The target is an XdhC/CoxI family protein from Actinomycetes.

Target sequence: MQDVLADLVKIWRSGGTAGVGTVVRTFSSAPRSPGAYMVVAPDGSVSGSVSGGCVESAVYELATETIQTGKPTLTRYGVSDDDAFAVGLTCGGTIDIFTEAISEKTFSDLGLVAEAIADHRPVAVATVIAHTVADEVGRRLVITPDDVSGTLGSSRMDGAVVDDARGLLASGRSEVLSYGPNGQRRGEGMAVFVASHAPRPRMLVFGAIDFAAAVAEQG

Starting nanobody, numbered sequentially along the chain: QGQLVESGGGLVQPGGSLRLSCADAGDISNLLFKAWYRQAPGKERELVARIFKSGRPFYADFVKGRFTISRDNAKSTLYLQMNSLKPEDTAMYYCARADMDSSGRGKWYWGQGTRVTVSA

Predicted structure:
Amino acid sequence: MQDVLADLVKIWRSGGTAGVGTVVRTFSSAPRSPGAYMVVAPDGSVSGSVSGGCVESAVYELATETIQTGKPTLTRYGVSDDDAFAVGLTCGGTIDIFTEAISEKTFSDLGLVAEAIADHRPVAVATVIAHTVADEVGRRLVITPDDVSGTLGSSRMDGAVVDDARGLLASGRSEVLSYGPNGQRRGEGMAVFVASHAPRPRMLVFGAIDFAAAVAEQG
Amino acid sequence: QGQLVESGGGLVQPGGSLRLSCADAGDISNLLFKAWYRQAPGKERELVARIFKSGRPFYADFVKGRFTISRDNAKSTLYLQMNSLKPEDTAMYYCARADMDSSGRGKWYWGQGTRVTVSA
Repeated sequence: MQDVLADLVKIWRSGGTAGVGTVVRTFSSAPRSPGAYMVVAPDGSVSGSVSGGCVESAVYELATETIQTGKPTLTRYGVSDDDAFAVGLTCGGTIDIFTEAISEKTFSDLGLVAEAIADHRPVAVATVIAHTVADEVGRRLVITPDDVSGTLGSSRMDGAVVDDARGLLASGRSEVLSYGPNGQRRGEGMAVFVASHAPRPRMLVFGAIDFAAAVAEQG
Repeated sequence: QGQLVESGGGLVQPGGSLRLSCADAGDISNLLFKAWYRQAPGKERELVARIFKSGRPFYADFVKGRFTISRDNAKSTLYLQMNSLKPEDTAMYYCARADMDSSGRGKWYWGQGTRVTVSA
């Protein structure tokens, strides 16, 4: 999915707005893992996938609308979801998709994320995907092991989320974390999706660094 | 995906109307949208309208209110009703569809176009 990021960055650097749908939570055997995303450009072009063909048309439509409204939306799709259009397709499982408009205004630090990924440096992106105060949805932190950019609105919220996000980044996991509305741990009222972008793990082979993974990545 | 075939273009006076048609019998399982695009001489191709798989339309700002996109699923036909035509609407009009392929890329299919000329 590196080409999808390149497409997003191109829109973003040009001063445009992309509609982006991201898998934030899955239940059972979903076709894509949390962190998979789909990018809709203003000209209607599309790249990326969230479900391998099951809900792409619905997400595409919502992402297109989101470019116009700027209103982020968290939507659940499932096999028996009556809100879904032609759902009952063969994908199975339940998927939560966060759909948002991404531009220099809404994600000013996207360049930092793209740089870290290109340099094979670990980076996590924490995004508020649900909140009791609607205007808080879409707030974002960009988190590395050593630095943080952005804010969720207070040092308490930032501190709690940064600590948890660094744990997820270290394990290469992406997931939704739940907090109280002001960052209280083990509360409800604020949901934060942490998208982790970690370098591929290495393993030792006969006491050496993992040559098979390095060779496959280069070839 | 089958071939997209447009019809209904022609010469019309300013303020007139035309209805474009596009035959598209392709399978809809991976469909994202069907659309009309246009290209005037010396200009880039631009979106006019699209209709999502759901049936909901989306219009480019410059044509909203004057044009209506619709489809007849029984006839596998996409339409563009163009009213209150202006000389700047003169262009080749293309029917298009986009599918999501298995690799997560939009796959575009285009017709050969039908010419619309708006002049006194």

All structures and binding outcomes here are a computer model's predictions, not measurements.

## Variant 1: position 32

The first swap was leucine 32 to arginine in CDR1, the nanobody's first binding loop. The leucine lay against Ser57 and Tyr60 on a target helix. Predicted binding was sharply reduced, and the starting sequence remained the working design. The model could not place this variant with confidence, probably because a long, charged side chain was a poor substitute for a nonpolar one beside the tyrosine ring.

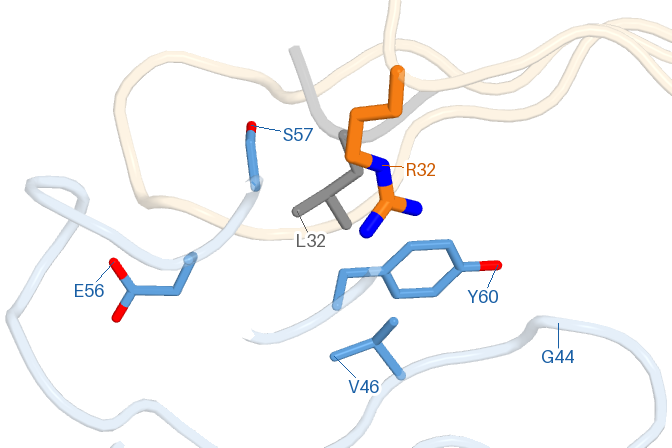
Leucine 32 to arginine, with the old side chain in gray, the new one in orange and target residues, including Val46, Ser57 and Tyr60, in blue. In every panel, a dashed line is a polar contact in that particular model; a bond that most other predictions lack is treated as absent in the text.

## Variant 2: position 56

In CDR2, the swap was arginine 56 to tyrosine. The arginine rested on the target's Glu61 and formed salt bridges, pairings of opposite charges, with Glu61 and Glu65. The variant ranked far lower and was set aside. No reliable bound arrangement emerged. Tyrosine can donate a hydrogen bond, but it lacks the positive charge that presumably suited this acidic patch.

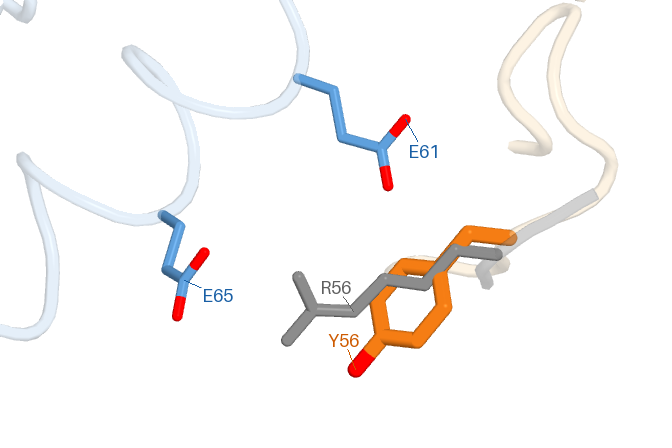
Arginine 56 to tyrosine, beside target Glu61 and Glu65.

## Variant 3: position 100

Next came methionine 100 to isoleucine in CDR3, where the methionine touched the target's Met38, Val46 and Glu56. The swap was predicted to stabilize the complex, and it entered the working design. Ile100 kept the contacts with Val46 and Glu56 but lost Met38. A branched, less flexible side chain may have fitted this spot while giving up less freedom of motion; touching more residues is not always an advantage.

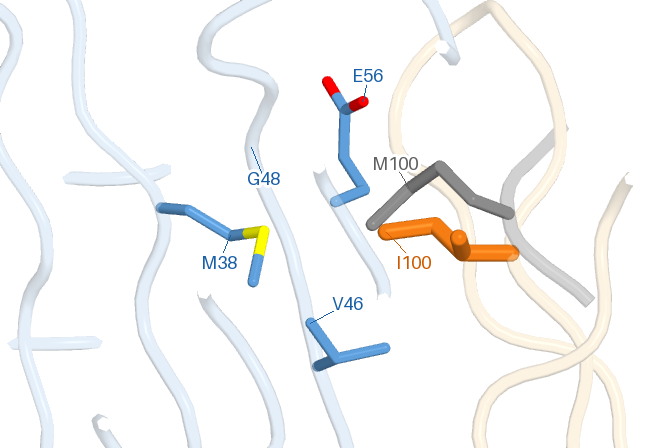
Methionine 100 to isoleucine, among target Met38, Val46, Gly48 and Glu56.

## Variant 4: position 32

Leucine 32 to histidine altered the CDR1 side chain that leaned on target Ser57 and Tyr60. By the model, this variant was much less likely to bind, so the leucine stayed. Its contacts could not be assigned reliably. Histidine, like arginine, is more polar than leucine and differently shaped, which suggested that the site favored a compact hydrocarbon side chain.

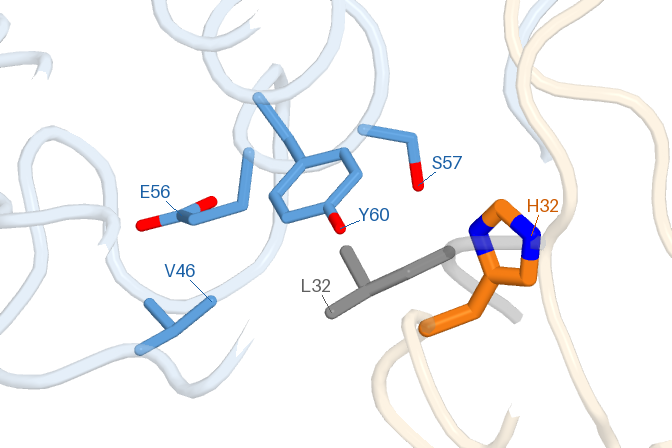
Leucine 32 to histidine, with target Val46, Glu56, Ser57 and Tyr60.

## Variant 5: position 56

Arginine 56 to tyrosine was tried again, now alongside Ile100, replacing the binder's salt-bridge partner for target Glu61 and Glu65. It ranked far below the working design. The binding geometry was again uncertain, and the change in CDR3 evidently could not make up for the missing arginine.

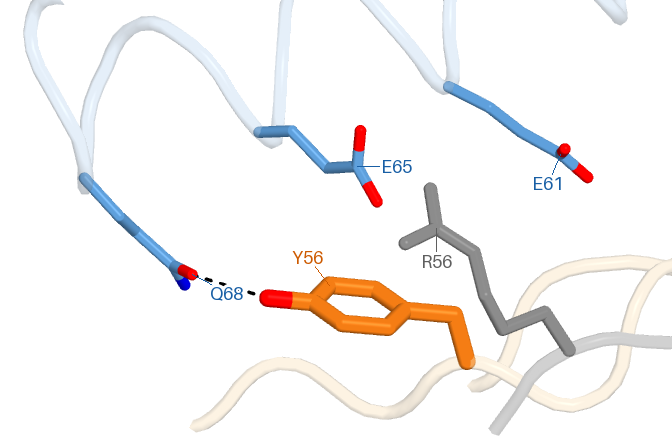
Arginine 56 to tyrosine, with target Glu61, Glu65 and Gln68.

## Variant 6: position 56

Arginine 56 to isoleucine put a branched hydrocarbon where the binder had paired with target Glu61 and Glu65. Predicted binding fell steeply, and Arg56 was retained. The model gave no dependable complex. With aromatic and aliphatic replacements both faring badly, the likeliest explanation was that nonpolar packing could not stand in for arginine's charge and reach.

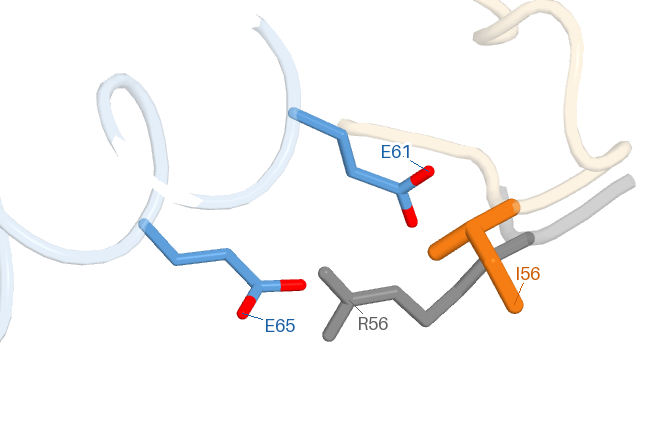
Arginine 56 to isoleucine, near target Glu61 and Glu65.

## Variant 7: position 53

Elsewhere in CDR2, lysine 53 to serine shortened a side chain that lay against target Ser57. This was predicted to destabilize the complex severely, and it was dropped. The variant had no well-defined placement. Serine may have been too short to preserve the contact, and losing a positive charge near an acidic helix may also have mattered, although the lysine had shown no salt bridge.

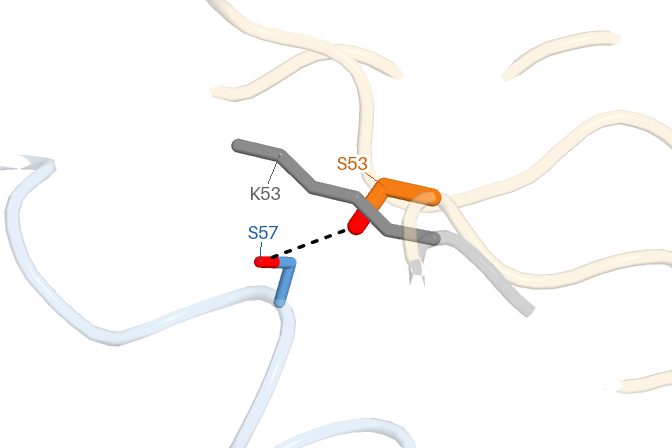
Lysine 53 to serine, next to target Ser57.

## Variant 8: position 106

Glycine 106 to leucine added a side chain in CDR3. The glycine had made a backbone hydrogen bond with target Val46 in the starting design, but only grazed it in the working design. The variant ranked much lower and was not kept. How it would sit on the target was unclear. Glycine takes little room and permits unusual backbone angles, so leucine may have crowded or reshaped the loop.

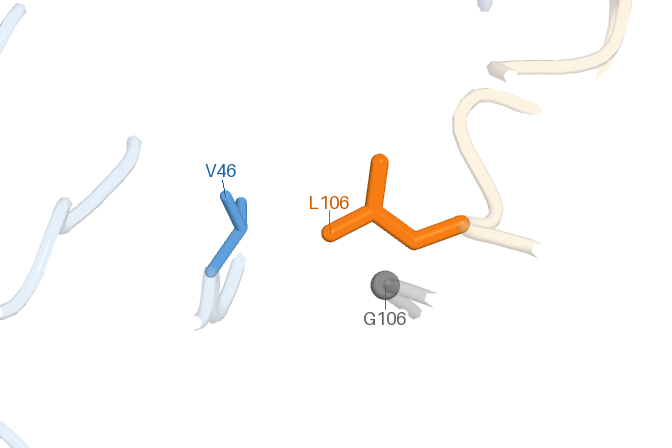
Glycine 106 to leucine, beside target Val46.

## Variant 9: position 31

Leucine 31 to histidine changed a CDR1 residue that only brushed target Ser57. Predicted binding was reduced, leaving the working design as it was. His31 made the same marginal contact, while the neighboring Leu32 gained one with target Glu56. These contacts did not explain the decline.

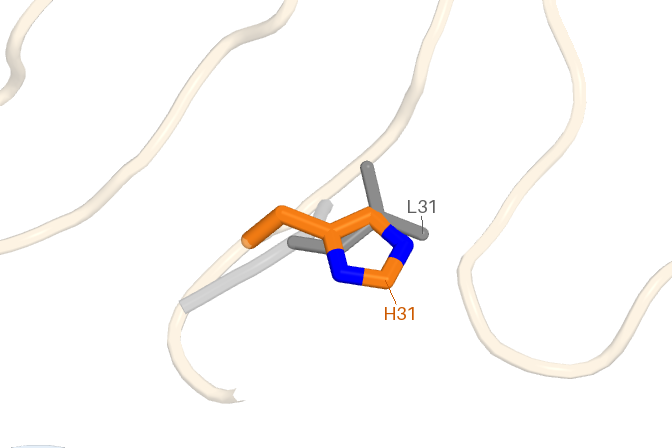
Leucine 31 to histidine, with no target residue close enough to be drawn.

## Variant 10: position 104

In CDR3, glycine 104 to arginine replaced a residue whose backbone was hydrogen-bonded to that of target Gly48. The model judged the variant less likely to bind, and the glycine stayed. No trustworthy picture of the new contacts resulted. A bond between backbones draws the chains close together, which may have left little space for a large side chain.

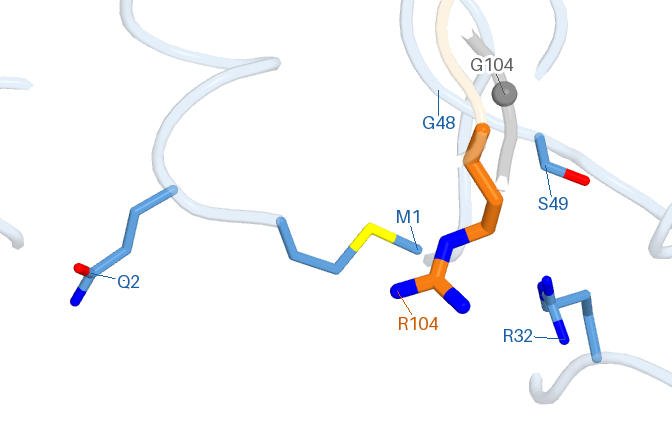
Glycine 104 to arginine, with target Met1, Gln2, Arg32, Gly48 and Ser49.

## Variant 11: position 31

Leucine 31 to glutamine placed an amide where the binder lightly touched target Ser57. The variant ranked far below the working design and was discarded. The model did not settle on a convincing complex. Both polar replacements here had lost ground despite leucine's slight contact, so Leu31 may have helped shape CDR1 more than it gripped the target.

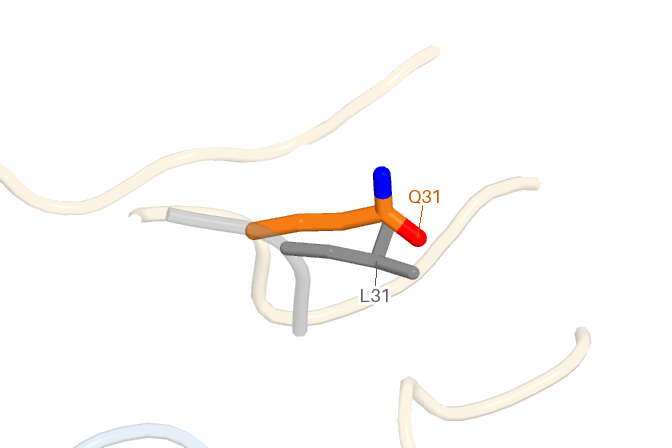
Leucine 31 to glutamine, with no target residue near enough to show.

## Variant 12: position 52

Phenylalanine 52 to histidine exchanged one ring for another in CDR2. The phenylalanine lay across Tyr60, Glu61 and Thr64 of the target helix. A large loss of predicted binding followed, so Phe52 remained. The variant's position on the target was uncertain. Histidine's smaller, more polar ring probably could not reproduce that broad nonpolar contact.

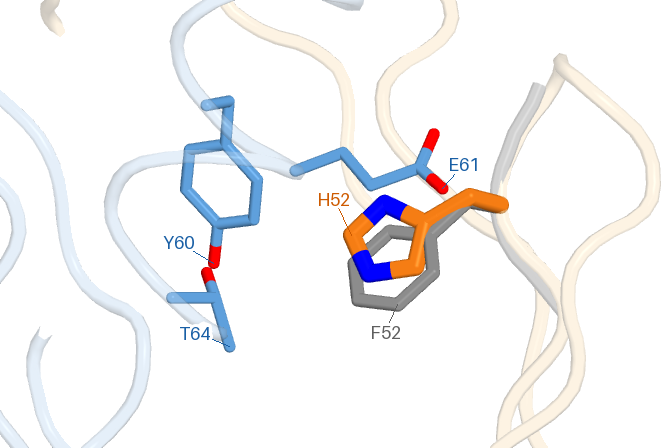
Phenylalanine 52 to histidine, superimposed on the earlier design's pose, with target Tyr60, Glu61 and Thr64.

## Variant 13: position 104

Glycine 104 to leucine brought a nonpolar side chain to the site of the backbone hydrogen bond with target Gly48. The swap was predicted to destabilize the complex greatly and was not adopted. No bound structure could be trusted. Since charged and nonpolar replacements had both ranked lower, the likely problem was added bulk or the loss of glycine's flexibility.

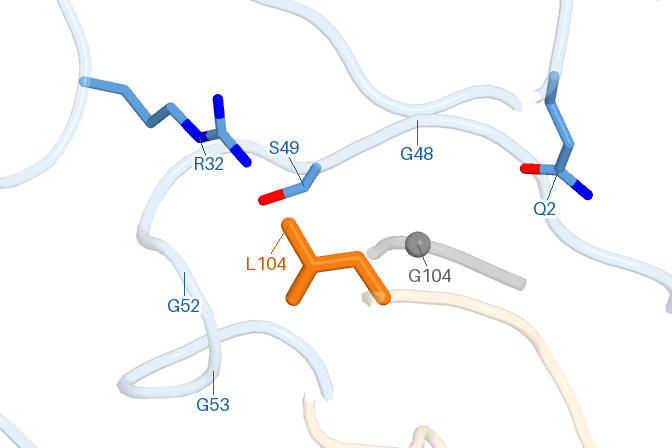
Glycine 104 to leucine, among target residues including Arg32, Gly48, Ser49 and Gly52.

## Variant 14: position 52

Phenylalanine 52 to lysine put a flexible, positive side chain in place of the ring covering target Tyr60, Glu61 and Thr64. By the model, binding became far less likely, and the working design stood. The variant could not be positioned reliably. Lysine might in principle pair with Glu61, but this result and the histidine one suggested that a flat, nonpolar surface mattered more here.

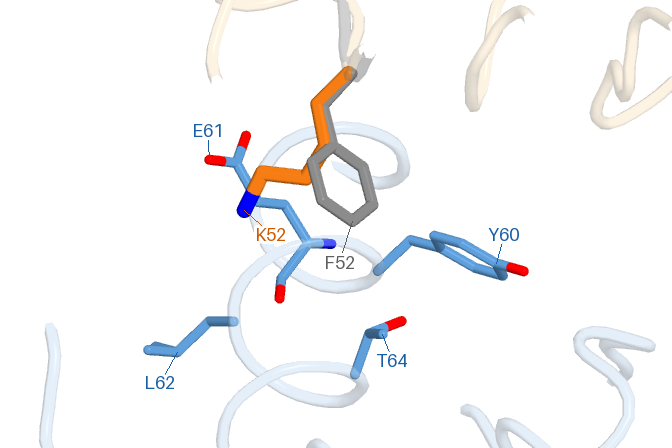
Phenylalanine 52 to lysine, overlaid on the earlier design's pose, with target Tyr60, Glu61, Leu62 and Thr64.

## Variant 15: position 100

Isoleucine 100 to valine trimmed one carbon from the CDR3 side chain touching target Val46 and Glu56. The variant ranked lower, so Ile100 was kept. Valine reached the same residues, and the binder's Phe58 regained a contact with target Gln68 seen in the starting design. Valine is branched like isoleucine but probably filled the space less completely, suggesting that size counted as well as shape.

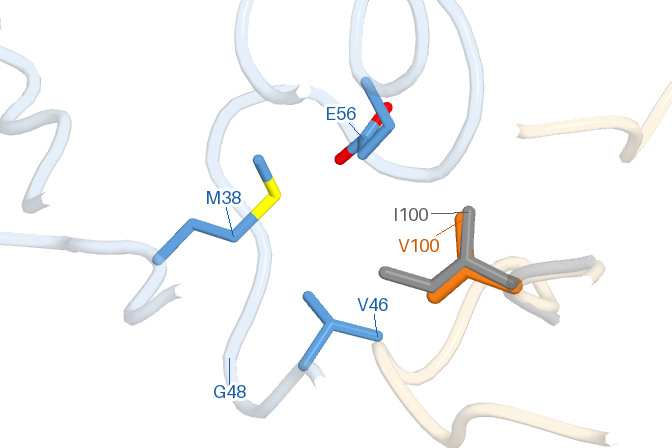
Isoleucine 100 to valine, with target Met38, Val46, Gly48 and Glu56.

## Variant 16: position 58

Phenylalanine 58 to glutamate introduced a negative charge in CDR2. The ring had rested on target Thr64 and Gln68 at the start, but had no consistent partner in the working design. Predicted binding improved, and the swap was carried forward. Glu58 only skimmed Thr64, so direct contacts offered little explanation. One possibility is that a charged residue suited this edge of the interface better than an unengaged hydrophobic ring.

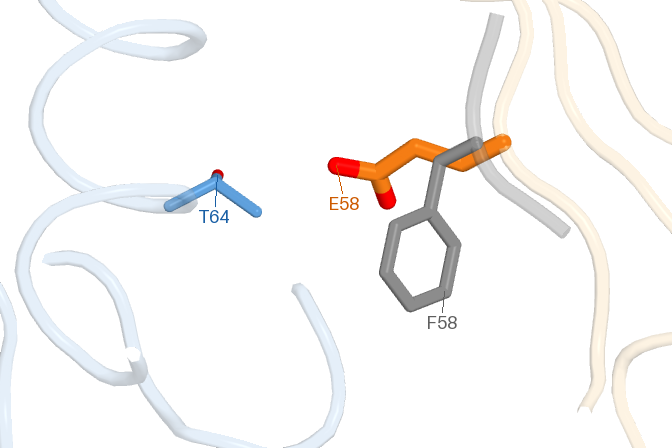
Phenylalanine 58 to glutamate, near target Thr64.

## Variant 17: position 98

Alanine 98 to leucine enlarged a CDR3 residue that had no lasting contact with the target. This variant ranked higher and became the working design. Leu98 reached target Tyr60, and the binder's Leu32 now also touched target Val46. The longer side chain probably filled a gap and extended the nonpolar cluster around the tyrosine.

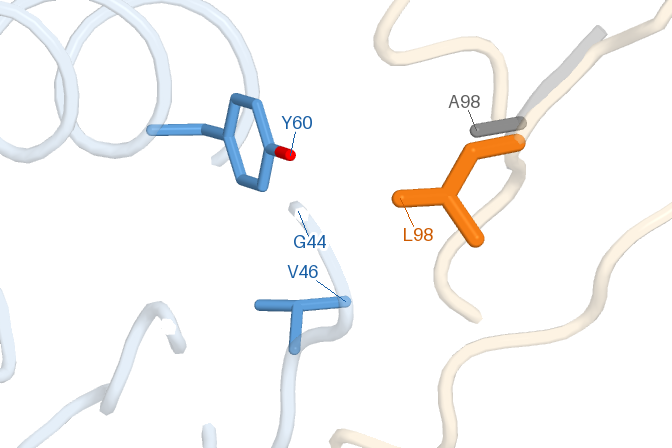
Alanine 98 to leucine, with target Gly44, Val46 and Tyr60.

## The resulting design

The best design combined methionine 100 to isoleucine, phenylalanine 58 to glutamate and alanine 98 to leucine. It ranked far above the start, and its interface was predicted with confidence.

Final sequence: QGQLVESGGGLVQPGGSLRLSCADAGDISNLLFKAWYRQAPGKERELVARIFKSGRPEYADFVKGRFTISRDNAKSTLYLQMNSLKPEDTAMYYCARLDIDSSGRGKWYWGQGTRVTVSA

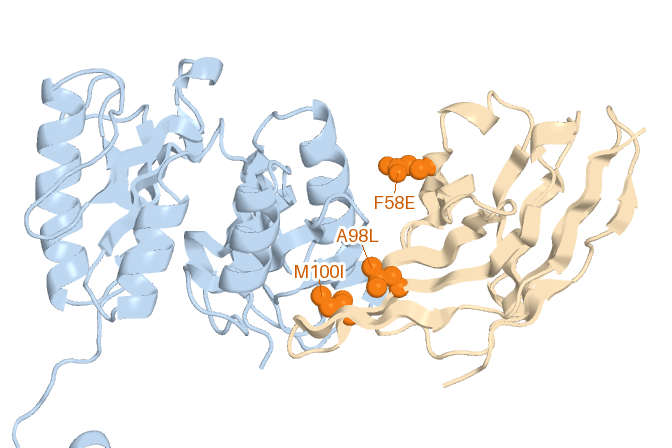
The whole final complex, with the target in pale blue, the binder in pale orange and the side chains that differ from the start as orange spheres.

The predictions favored a binder that covered the target's Tyr60 and Val46 with nonpolar side chains. The binder's Leu32, Phe33, Phe52 and Leu98 gathered on Tyr60, while Leu32 and Ile100 met Val46. At position 100, isoleucine was preferred to both the more flexible methionine and the smaller valine.

Along the target helix, the model favored a positive Arg56 on the binder opposite Glu61 and Glu65, and the long Lys53 against Ser57. The binder's Ser54 also hydrogen-bonded to target Glu61, and its Ser102 made a backbone hydrogen bond to target Arg32, though these serines, like Phe33, were never varied. In CDR3, glycine was preferred at position 104, against the backbone of target Gly48, and at 106.

The swaps to avoid, by these predictions, were polar or charged residues at binder positions 31, 32 and 52, loss of the long, positive side chains at 53 and 56, and bulk at 104 or 106. Added nonpolar size was favored at 98, within reach of target Tyr60, whereas the peripheral position 58 did better with glutamate than with phenylalanine.